Q: A tryptophan on a strand of the target lies against several side chains of an antibody's heavy chain. The target is an HTH arsR-type domain-containing protein from Actinomycetes, and the binder is an Fv.

Target sequence: MAAAFKALSDPVRVRLLSLIASHPGGEAYVNTLSSAFDLTGPTISHHLRVLRNAGLIDCERRGTWVFYWVIPSALERLSAVLNVPAKTVP

Starting heavy and light chains: VH: QVQLQQSGPELVRPGVSVKISCKGSGYDFKYFLMHWVKQSHAESLEWIGVINPEFGEANYNQKFKDKATMTVDISSSTAYLELARLTSEDSAIYYCARELGRRFGFAYWGQGTLVTVSS VL: DIVMTQTPKFLLVSAGDKVTITCKASQSIDDKLTWYQQKPGQSPKLLIYYASTRNTGVPDRFTGSGYGTDFTFTISTVQAEDLAVYFCQQLKYDPVTFGGGTKVEIK

Modelled complex:
Amino acid sequence: MAAAFKALSDPVRVRLLSLIASHPGGEAYVNTLSSAFDLTGPTISHHLRVLRNAGLIDCERRGTWVFYWVIPSALERLSAVLNVPAKTVP
Amino acid sequence: QVQLQQSGPELVRPGVSVKISCKGSGYDFKYFLMHWVKQSHAESLEWIGVINPEFGEANYNQKFKDKATMTVDISSSTAYLELARLTSEDSAIYYCARELGRRFGFAYWGQGTLVTVSS
Amino acid sequence: DIVMTQTPKFLLVSAGDKVTITCKASQSIDDKLTWYQQKPGQSPKLLIYYASTRNTGVPDRFTGSGYGTDFTFTISTVQAEDLAVYFCQQLKYDPVTFGGGTKVEIK
Repeated sequence: MAAAFKALSDPVRVRLLSLIASHPGGEAYVNTLSSAFDLTGPTISHHLRVLRNAGLIDCERRGTWVFYWVIPSALERLSAVLNVPAKTVP
Repeated sequence: QVQLQQSGPELVRPGVSVKISCKGSGYDFKYFLMHWVKQSHAESLEWIGVINPEFGEANYNQKFKDKATMTVDISSSTAYLELARLTSEDSAIYYCARELGRRFGFAYWGQGTLVTVSS
Repeated sequence: DIVMTQTPKFLLVSAGDKVTITCKASQSIDDKLTWYQQKPGQSPKLLIYYASTRNTGVPDRFTGSGYGTDFTFTISTVQAEDLAVYFCQQLKYDPVTFGGGTKVEIK
């Protein structure tokens, strides 16, 4: 759990997770993700590796193409930790 | 609703080329891989390759690398398959197919384009 | 290339019979196995993906199982509308490869 929050303490990684989670079809090609940033390919790959090592995303190779998707159970666990019951005030 | 509409049948002579179209609708065309499949007879399906429309990048089955060329036109949401130097062995039905998200298989198929190579 | 050996090639059955089709991969493909139905004059229809997960709208009589190299597809009580050729497909390795198909006919 702490590793997931540490991985999301970087604005680039938060945006990467959001882009992957919202991508049509539920998986995103690495070059699509890279094109959303003014950062080098190696820099984007580093951030993706940090997210993957934290158990937030996974990937698969197809030839030279790498696709990423969000691990749904990881987001459910994060959501559960942050979920505070709403109070009826006011 | 996702639909793949292919161009009509082709009757061609040996040695010429043919270009088959596949128009995708009901989804964001550039973000889904497009596959091409050859069916020579009822029990023979062969994968030709796959193209990523966003970047126009294609991966081919080595068997078809000198026969087939896959391209896309994102502005018209259309994928193309060009078959070169046709012989009678190229007579088949050719399908375009789109993956179900997360690589679960080919959930959407075009209606098929019959190519007949006659001497 | 991964060879998908599909058996049997042909089945003639009565309505209500159980149909069993097998696919064997030449090496492990984990659960990356998909089953298709192709009715006469139609395009293939995805029935089962990830070896055992039914696609949306696919009736309960269609089931799949297996992992690694040996996979089974079953129609528990075949109906007249199930007349088709059935294919397995592996999606773990390029080139993507299909089984040789099983033609199912109903008496």

How should I read the rounds?

A: Structures and outcomes alike are computed, so every verdict reflects a predicted interface rather than a measured affinity. Each round is compared with the parent, the best design so far. Numbering runs sequentially along each chain. Binder residues are marked heavy or light, and the rest, including that tryptophan, Trp65, are the target's.

Q: Is heavy Phe32 to Val bad news for binding?

A: Yes, predicted binding suffers, and the parent stays. In CDR-H1, the phenylalanine rests against the target's loop at Pro24 and Gly25. Valine has no reliably modelled position, so the contacts cannot settle why, though losing a broad ring is a plausible cost.

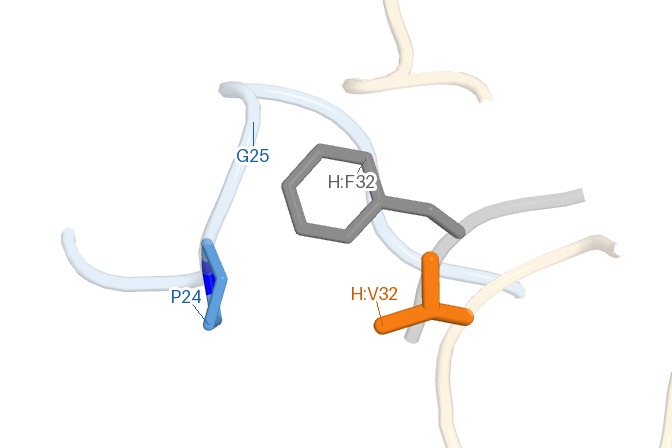
Heavy Phe32 to Val near Pro24 and Gly25, with the old side chain gray, the new one orange and target residues blue. These views use one predicted model apiece and draw its polar contacts as dashes; the text follows the consensus of the predictions, so the two can differ.

Q: What happens to affinity with heavy Arg103 to Asn?

A: Predicted affinity falls, so the change is dropped. This CDR-H3 arginine lies along Glu60 and Arg62 and forms a salt bridge with Glu60. Asparagine only grazes them. Length and positive charge seem useful here, despite the like charge of Arg62 nearby.

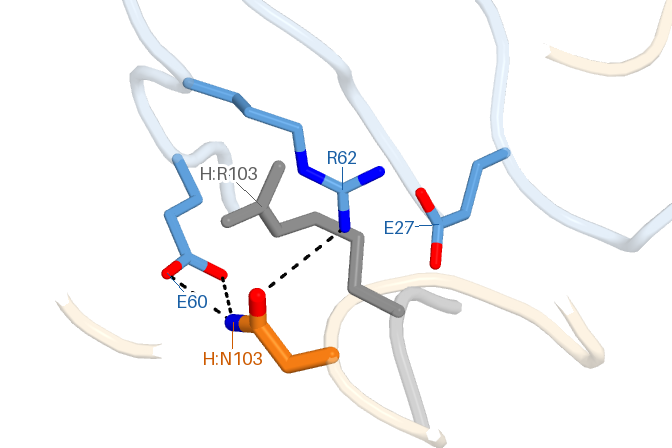
Heavy Arg103 to Asn with target Glu27, Glu60 and Arg62.

Q: Would heavy Gly101 to Pro be expected to raise or lower binding?

A: Raise it, most likely, and this becomes the parent. Glycine makes no lasting contact, whereas proline sits against Gly25 and Glu27, probably filling unused space beside CDR-H3. Heavy Asn59 also gains a hydrogen bond to Thr64. The gain comes despite losing the salt bridges from heavy Glu99 to Arg62 and heavy Arg103 to Glu60.

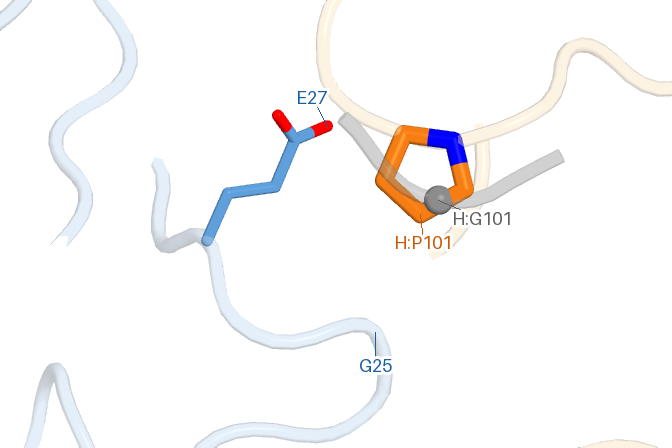
Heavy Gly101 to Pro with target Gly25 and Glu27.

Q: Briefly, heavy Phe32 to Gln and binding?

A: The prediction is that it impairs binding, so phenylalanine stays. Glutamine trades the ring's contact with Pro24 and Gly25 for a hydrogen bond to the Pro24 backbone, and heavy Asp28 now touches Pro24. Taken with valine, this suggests the loop prefers a broad, flat partner.

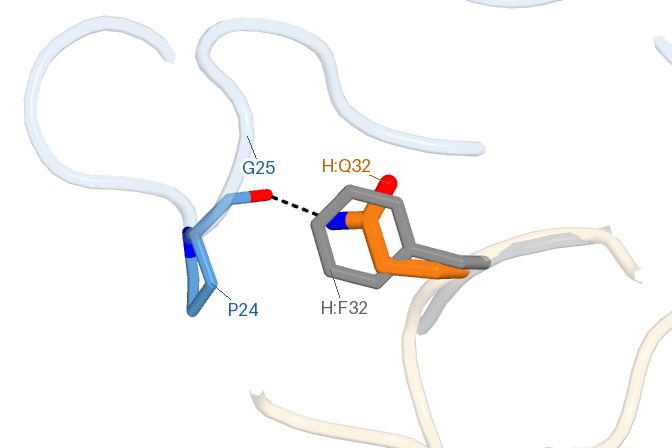
Heavy Phe32 to Gln with target Pro24 and Gly25.

Q: Predict how heavy Pro101 to Leu with heavy Arg103 to Ser affects complex formation.

A: It is predicted to be strongly disfavoured, and neither change is kept. The parent's proline meets Gly25 and Glu27, and its arginine meets Glu60 and Arg62. Neither replacement can be placed with confidence. Shortening heavy 103 has already proved costly in the models, so leucine's share is unknown.

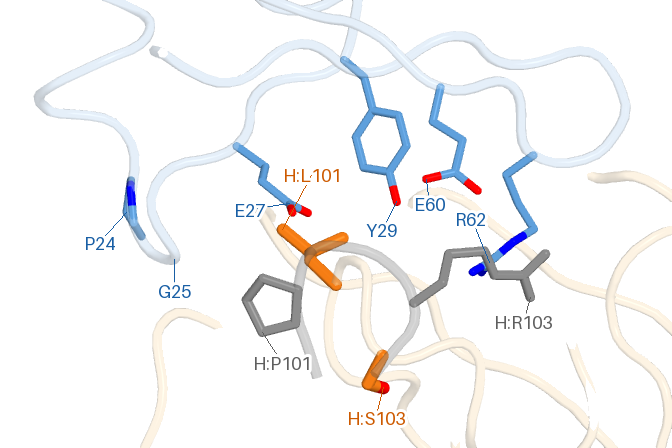
Heavy Pro101 to Leu and Arg103 to Ser with target Pro24, Gly25, Glu27, Tyr29, Glu60 and Arg62.

Q: Does heavy Glu54 to Ser spell trouble for binding?

A: Yes, modelled binding weakens, and the parent stands. From CDR-H2, glutamate lies against Thr32 on a target helix and hydrogen-bonds to it. Serine can also form hydrogen bonds, but it hardly reaches Thr32 and is probably too short.

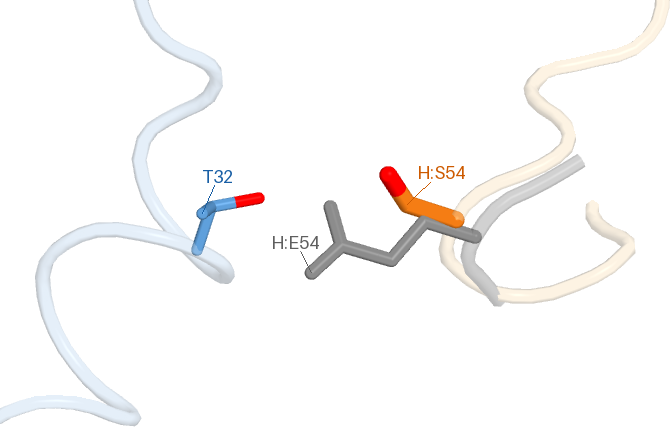
Heavy Glu54 to Ser with target Thr32.

Q: What happens to affinity with heavy Asn59 to Asp plus heavy Arg103 to Ile?

A: Predicted affinity falls sharply, and both are discarded. In CDR-H2, aspartate keeps asparagine's bond to Thr64 and contact with Trp65, and adds a hydrogen bond to Trp65. Isoleucine loses the hold on Glu60 and Arg62, although heavy Phe104 now meets Glu60 and heavy Glu99 regains its bridge to Arg62. Losing the arginine is a likely contributor, but the changes are not separated.

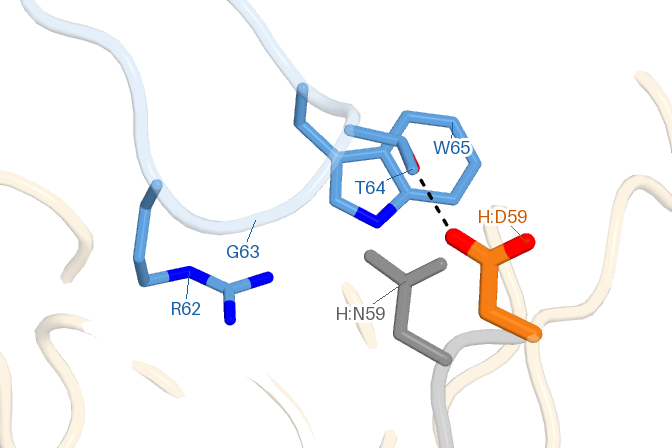
Heavy Asn59 to Asp with target Arg62, Gly63, Thr64 and Trp65.

Q: Should heavy Asn52 to Leu with heavy Phe104 to Arg raise or lower binding?

A: Raise it, by prediction, and both enter the parent. In CDR-H2, asparagine touches Trp65, while leucine touches both Trp65 and Tyr29, a sensible setting for a nonpolar side chain. Heavy 104 in CDR-H3 has no persistent target contact before or after. Leucine offers the visible explanation, but neither change is tested alone, so the credit belongs to the pair.

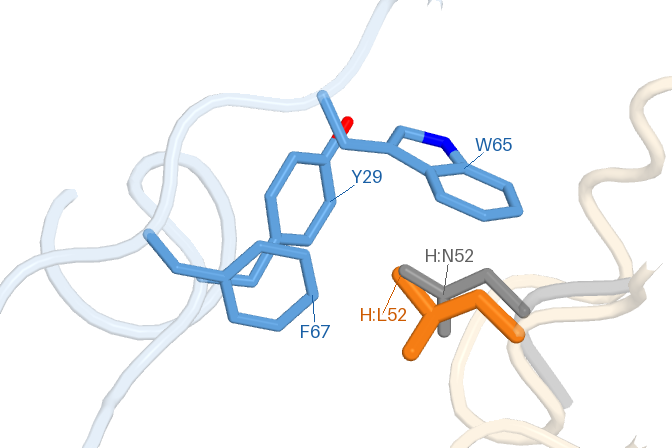
Heavy Asn52 to Leu with target Tyr29, Trp65 and Phe67.

Q: In short, heavy Arg102 to Asn and binding?

A: It impairs predicted binding and is not kept. This CDR-H3 arginine lies against Trp69 while its backbone hydrogen-bonds to Glu27. Asparagine retains the backbone bond and adds a side-chain bond to Glu27, but loses Trp69. Arginine's reach and its positive charge near a glutamate may both matter.

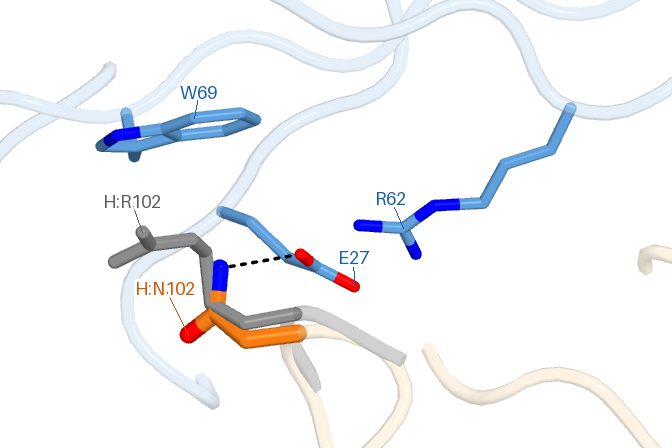
Heavy Arg102 to Asn with target Glu27, Arg62 and Trp69.

Q: What is the forecast for complex formation with heavy Asn59 to Leu?

A: It is predicted to be about unaffected, so the parent stays. Both side chains rest against Trp65. Small additions, heavy Leu52 against Phe67 and heavy Glu57 against Tyr29, bring no clear benefit. The amide appears dispensable in this parent.

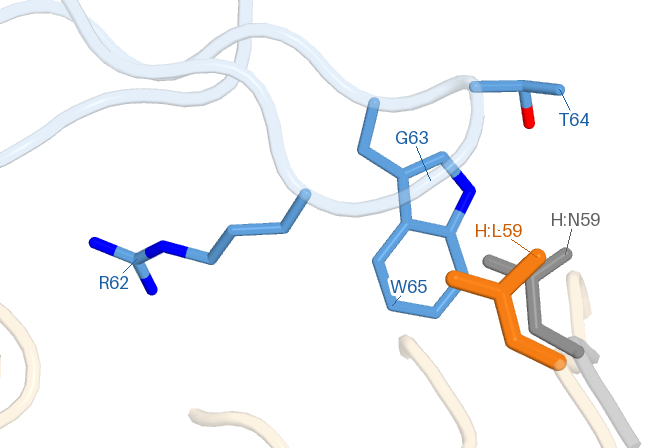
Heavy Asn59 to Leu with target Arg62, Gly63, Thr64 and Trp65.

Q: Is heavy Phe55 to Ile bad news?

A: Yes, computed binding suffers, and phenylalanine remains. Its ring spans Tyr29, Asn31 and Thr32 from CDR-H2, whereas isoleucine reaches only Tyr29. Heavy Glu57 also loses its hydrogen bond to Tyr29. New contacts from heavy Leu52 to Phe67 and light Asp94 to the Gly63 backbone do not compensate. The ring's breadth seems to count, beyond being nonpolar.

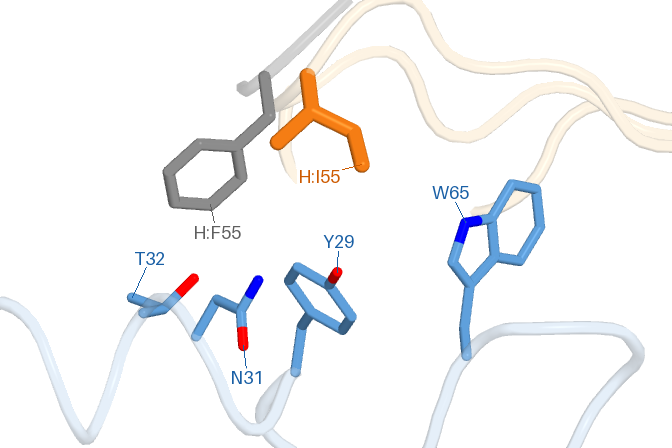
Heavy Phe55 to Ile with target Tyr29, Asn31, Thr32 and Trp65.

Q: What becomes of affinity with heavy Pro101 to Ser?

A: Predicted affinity holds about steady, and proline is retained. Serine keeps the contacts with Gly25 and Glu27 and hydrogen-bonds to the Gly25 backbone. The salt bridges of heavy Glu99 and heavy Arg103 return, and heavy Arg102 settles against Glu27. A small side chain touching this loop may be enough, without proline's rigidity.

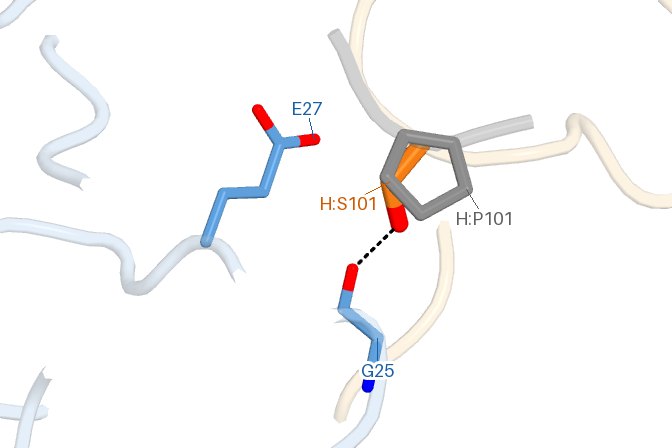
Heavy Pro101 to Ser with target Gly25 and Glu27.

Q: Would heavy Asn59 to Ser with heavy Arg102 to Glu raise or lower binding?

A: Lower it greatly, the prediction says, so neither is carried forward. Serine only brushes Trp65, and heavy Phe55 loses Thr32. Glutamate keeps arginine's backbone bond to Glu27 and its contact with Trp69, so touching Trp69 does not guarantee a good result. A negative charge near Glu27 may be repelled, but the serine could contribute too.

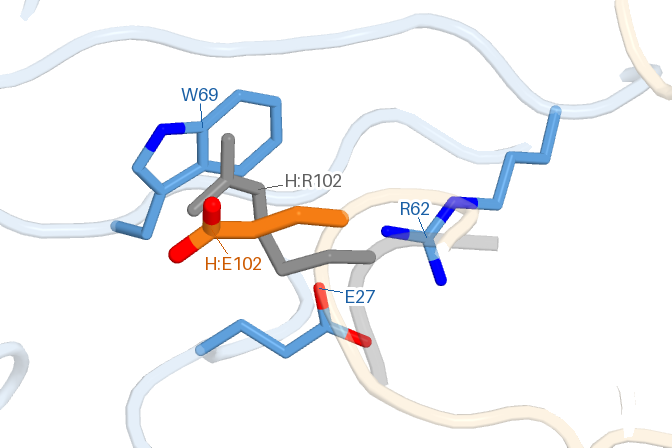
Heavy Arg102 to Glu with target Glu27, Arg62 and Trp69.

Q: Briefly, heavy Leu33 to Ser with heavy Arg102 to Ser?

A: Together they severely impair predicted binding, and the parent stands. The CDR-H1 leucine sits against Trp65 and Phe67, and serine holds neither. Serine at heavy 102 keeps the backbone bond and adds a side-chain bond to Glu27, but gives up Trp69. Heavy Leu52 gains Phe67 and heavy Glu57 gains contact with Tyr29, without rescuing the design. Both changes remove contact with aromatic rings, and the cost cannot be divided between them.

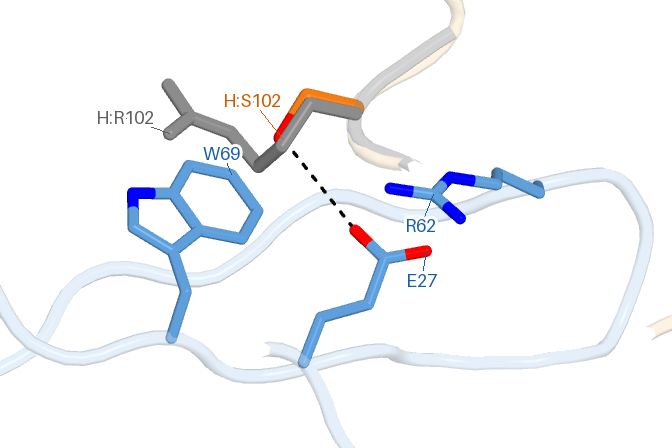
Heavy Arg102 to Ser with target Glu27, Arg62 and Trp69.

Q: Predict the effect of light Asp94 to Phe on complex formation.

A: It is predicted to be favoured, giving a new parent. In CDR-L3, aspartate just skims Gly63, while phenylalanine lies against Arg62 and Gly63. A flat ring plausibly suits an arginine side chain and the exposed backbone of a glycine. Meanwhile heavy Glu57 gains contact with Tyr29, and heavy Asn59 leaves Trp65 and bonds to the Thr64 backbone.

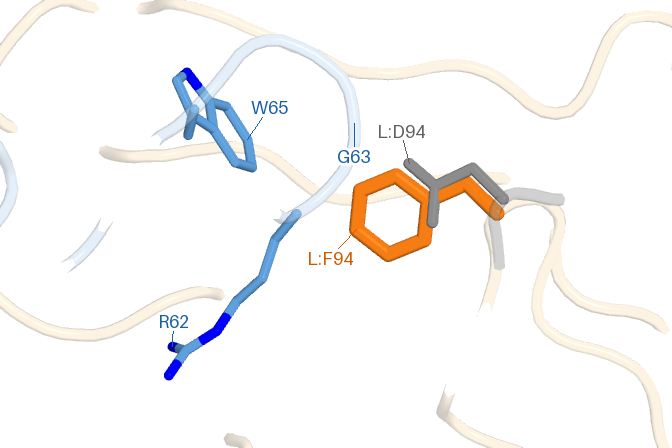
Light Asp94 to Phe with target Arg62, Gly63 and Trp65.

Q: Does heavy Arg103 to Lys hurt binding?

A: No, the prediction is roughly neutral, and arginine stays. Lysine also lies along Glu60 and Arg62, with the same nearby like charge, and forms a salt bridge to Glu60. Heavy Glu99 bridges to Arg62 and light Phe94 touches Trp65, with no net gain. Either long, positive side chain seems to serve.

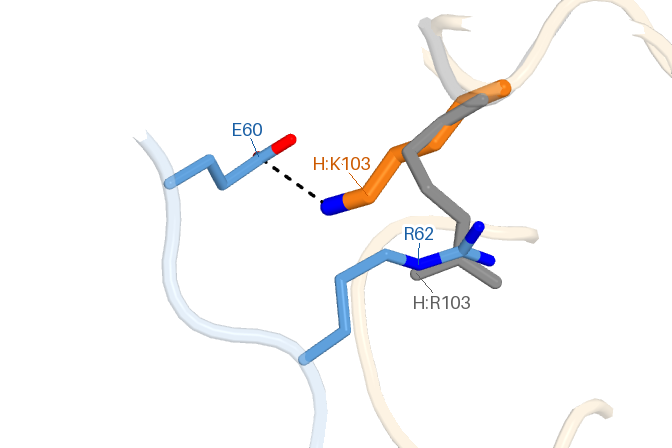
Heavy Arg103 to Lys with target Glu60 and Arg62.

Q: What happens to affinity with heavy Val50 to Thr?

A: Predicted affinity is about unchanged, so valine stays. Both residues contact Trp65 from CDR-H2, and with threonine light Phe94 touches it too. Their similar branched shapes probably explain the tolerance.

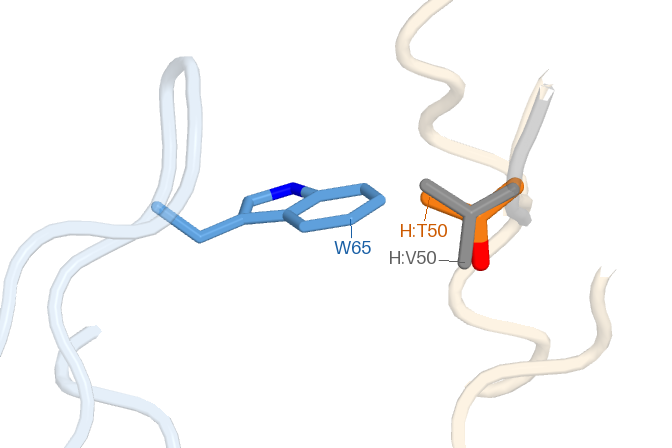
Heavy Val50 to Thr with target Trp65.

Q: Which design comes out best overall?

A: The one carrying heavy Asn52 to Leu, Gly101 to Pro and Phe104 to Arg, with light Asp94 to Phe. It is predicted to bind far better than the start, and its interface is modelled with confidence.

Final sequences: VH: QVQLQQSGPELVRPGVSVKISCKGSGYDFKYFLMHWVKQSHAESLEWIGVILPEFGEANYNQKFKDKATMTVDISSSTAYLELARLTSEDSAIYYCARELPRRRGFAYWGQGTLVTVSS VL: DIVMTQTPKFLLVSAGDKVTITCKASQSIDDKLTWYQQKPGQSPKLLIYYASTRNTGVPDRFTGSGYGTDFTFTISTVQAEDLAVYFCQQLKYFPVTFGGGTKVEIK

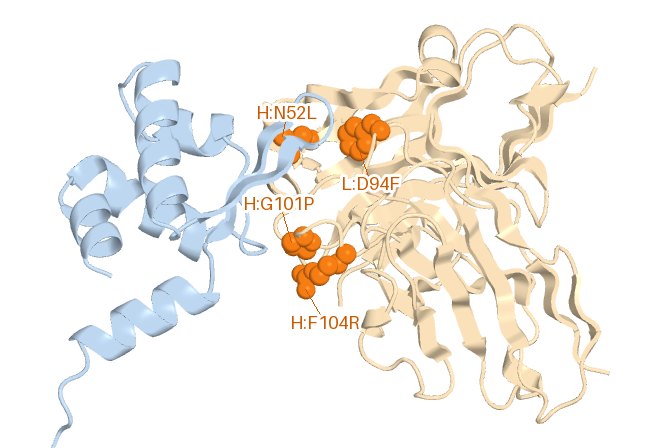
The final complex, with the target pale blue, the binder pale orange and side chains that differ from the start as orange spheres.

Q: What does this target want from a binder?

A: The predictions favour covering its aromatic patch at Tyr29, Trp65 and Phe67. Heavy Leu33, Val50 and Leu52 do that, with heavy Glu57 hydrogen-bonding to Tyr29 and Trp65, though the leucines are tested only in paired changes and Glu57 not at all. Threonine is tolerated at heavy 50, as is leucine at heavy 59.

Around that patch, they favour aromatic rings at heavy 32 against Pro24 and Gly25, heavy 55 across Tyr29, Asn31 and Thr32, and light 94 against Arg62 and Gly63. They also favour glutamate at heavy 54 reaching Thr32, proline or serine at heavy 101, arginine at heavy 102 by Glu27 and Trp69, and arginine or lysine at heavy 103 by Glu60.

They argue against shrinking the rings or shortening the charged side chains at those positions, and suggest caution with negative charge near Glu27. An added hydrogen bond or salt bridge is not enough to predict a gain, especially when broad contact is given up for it.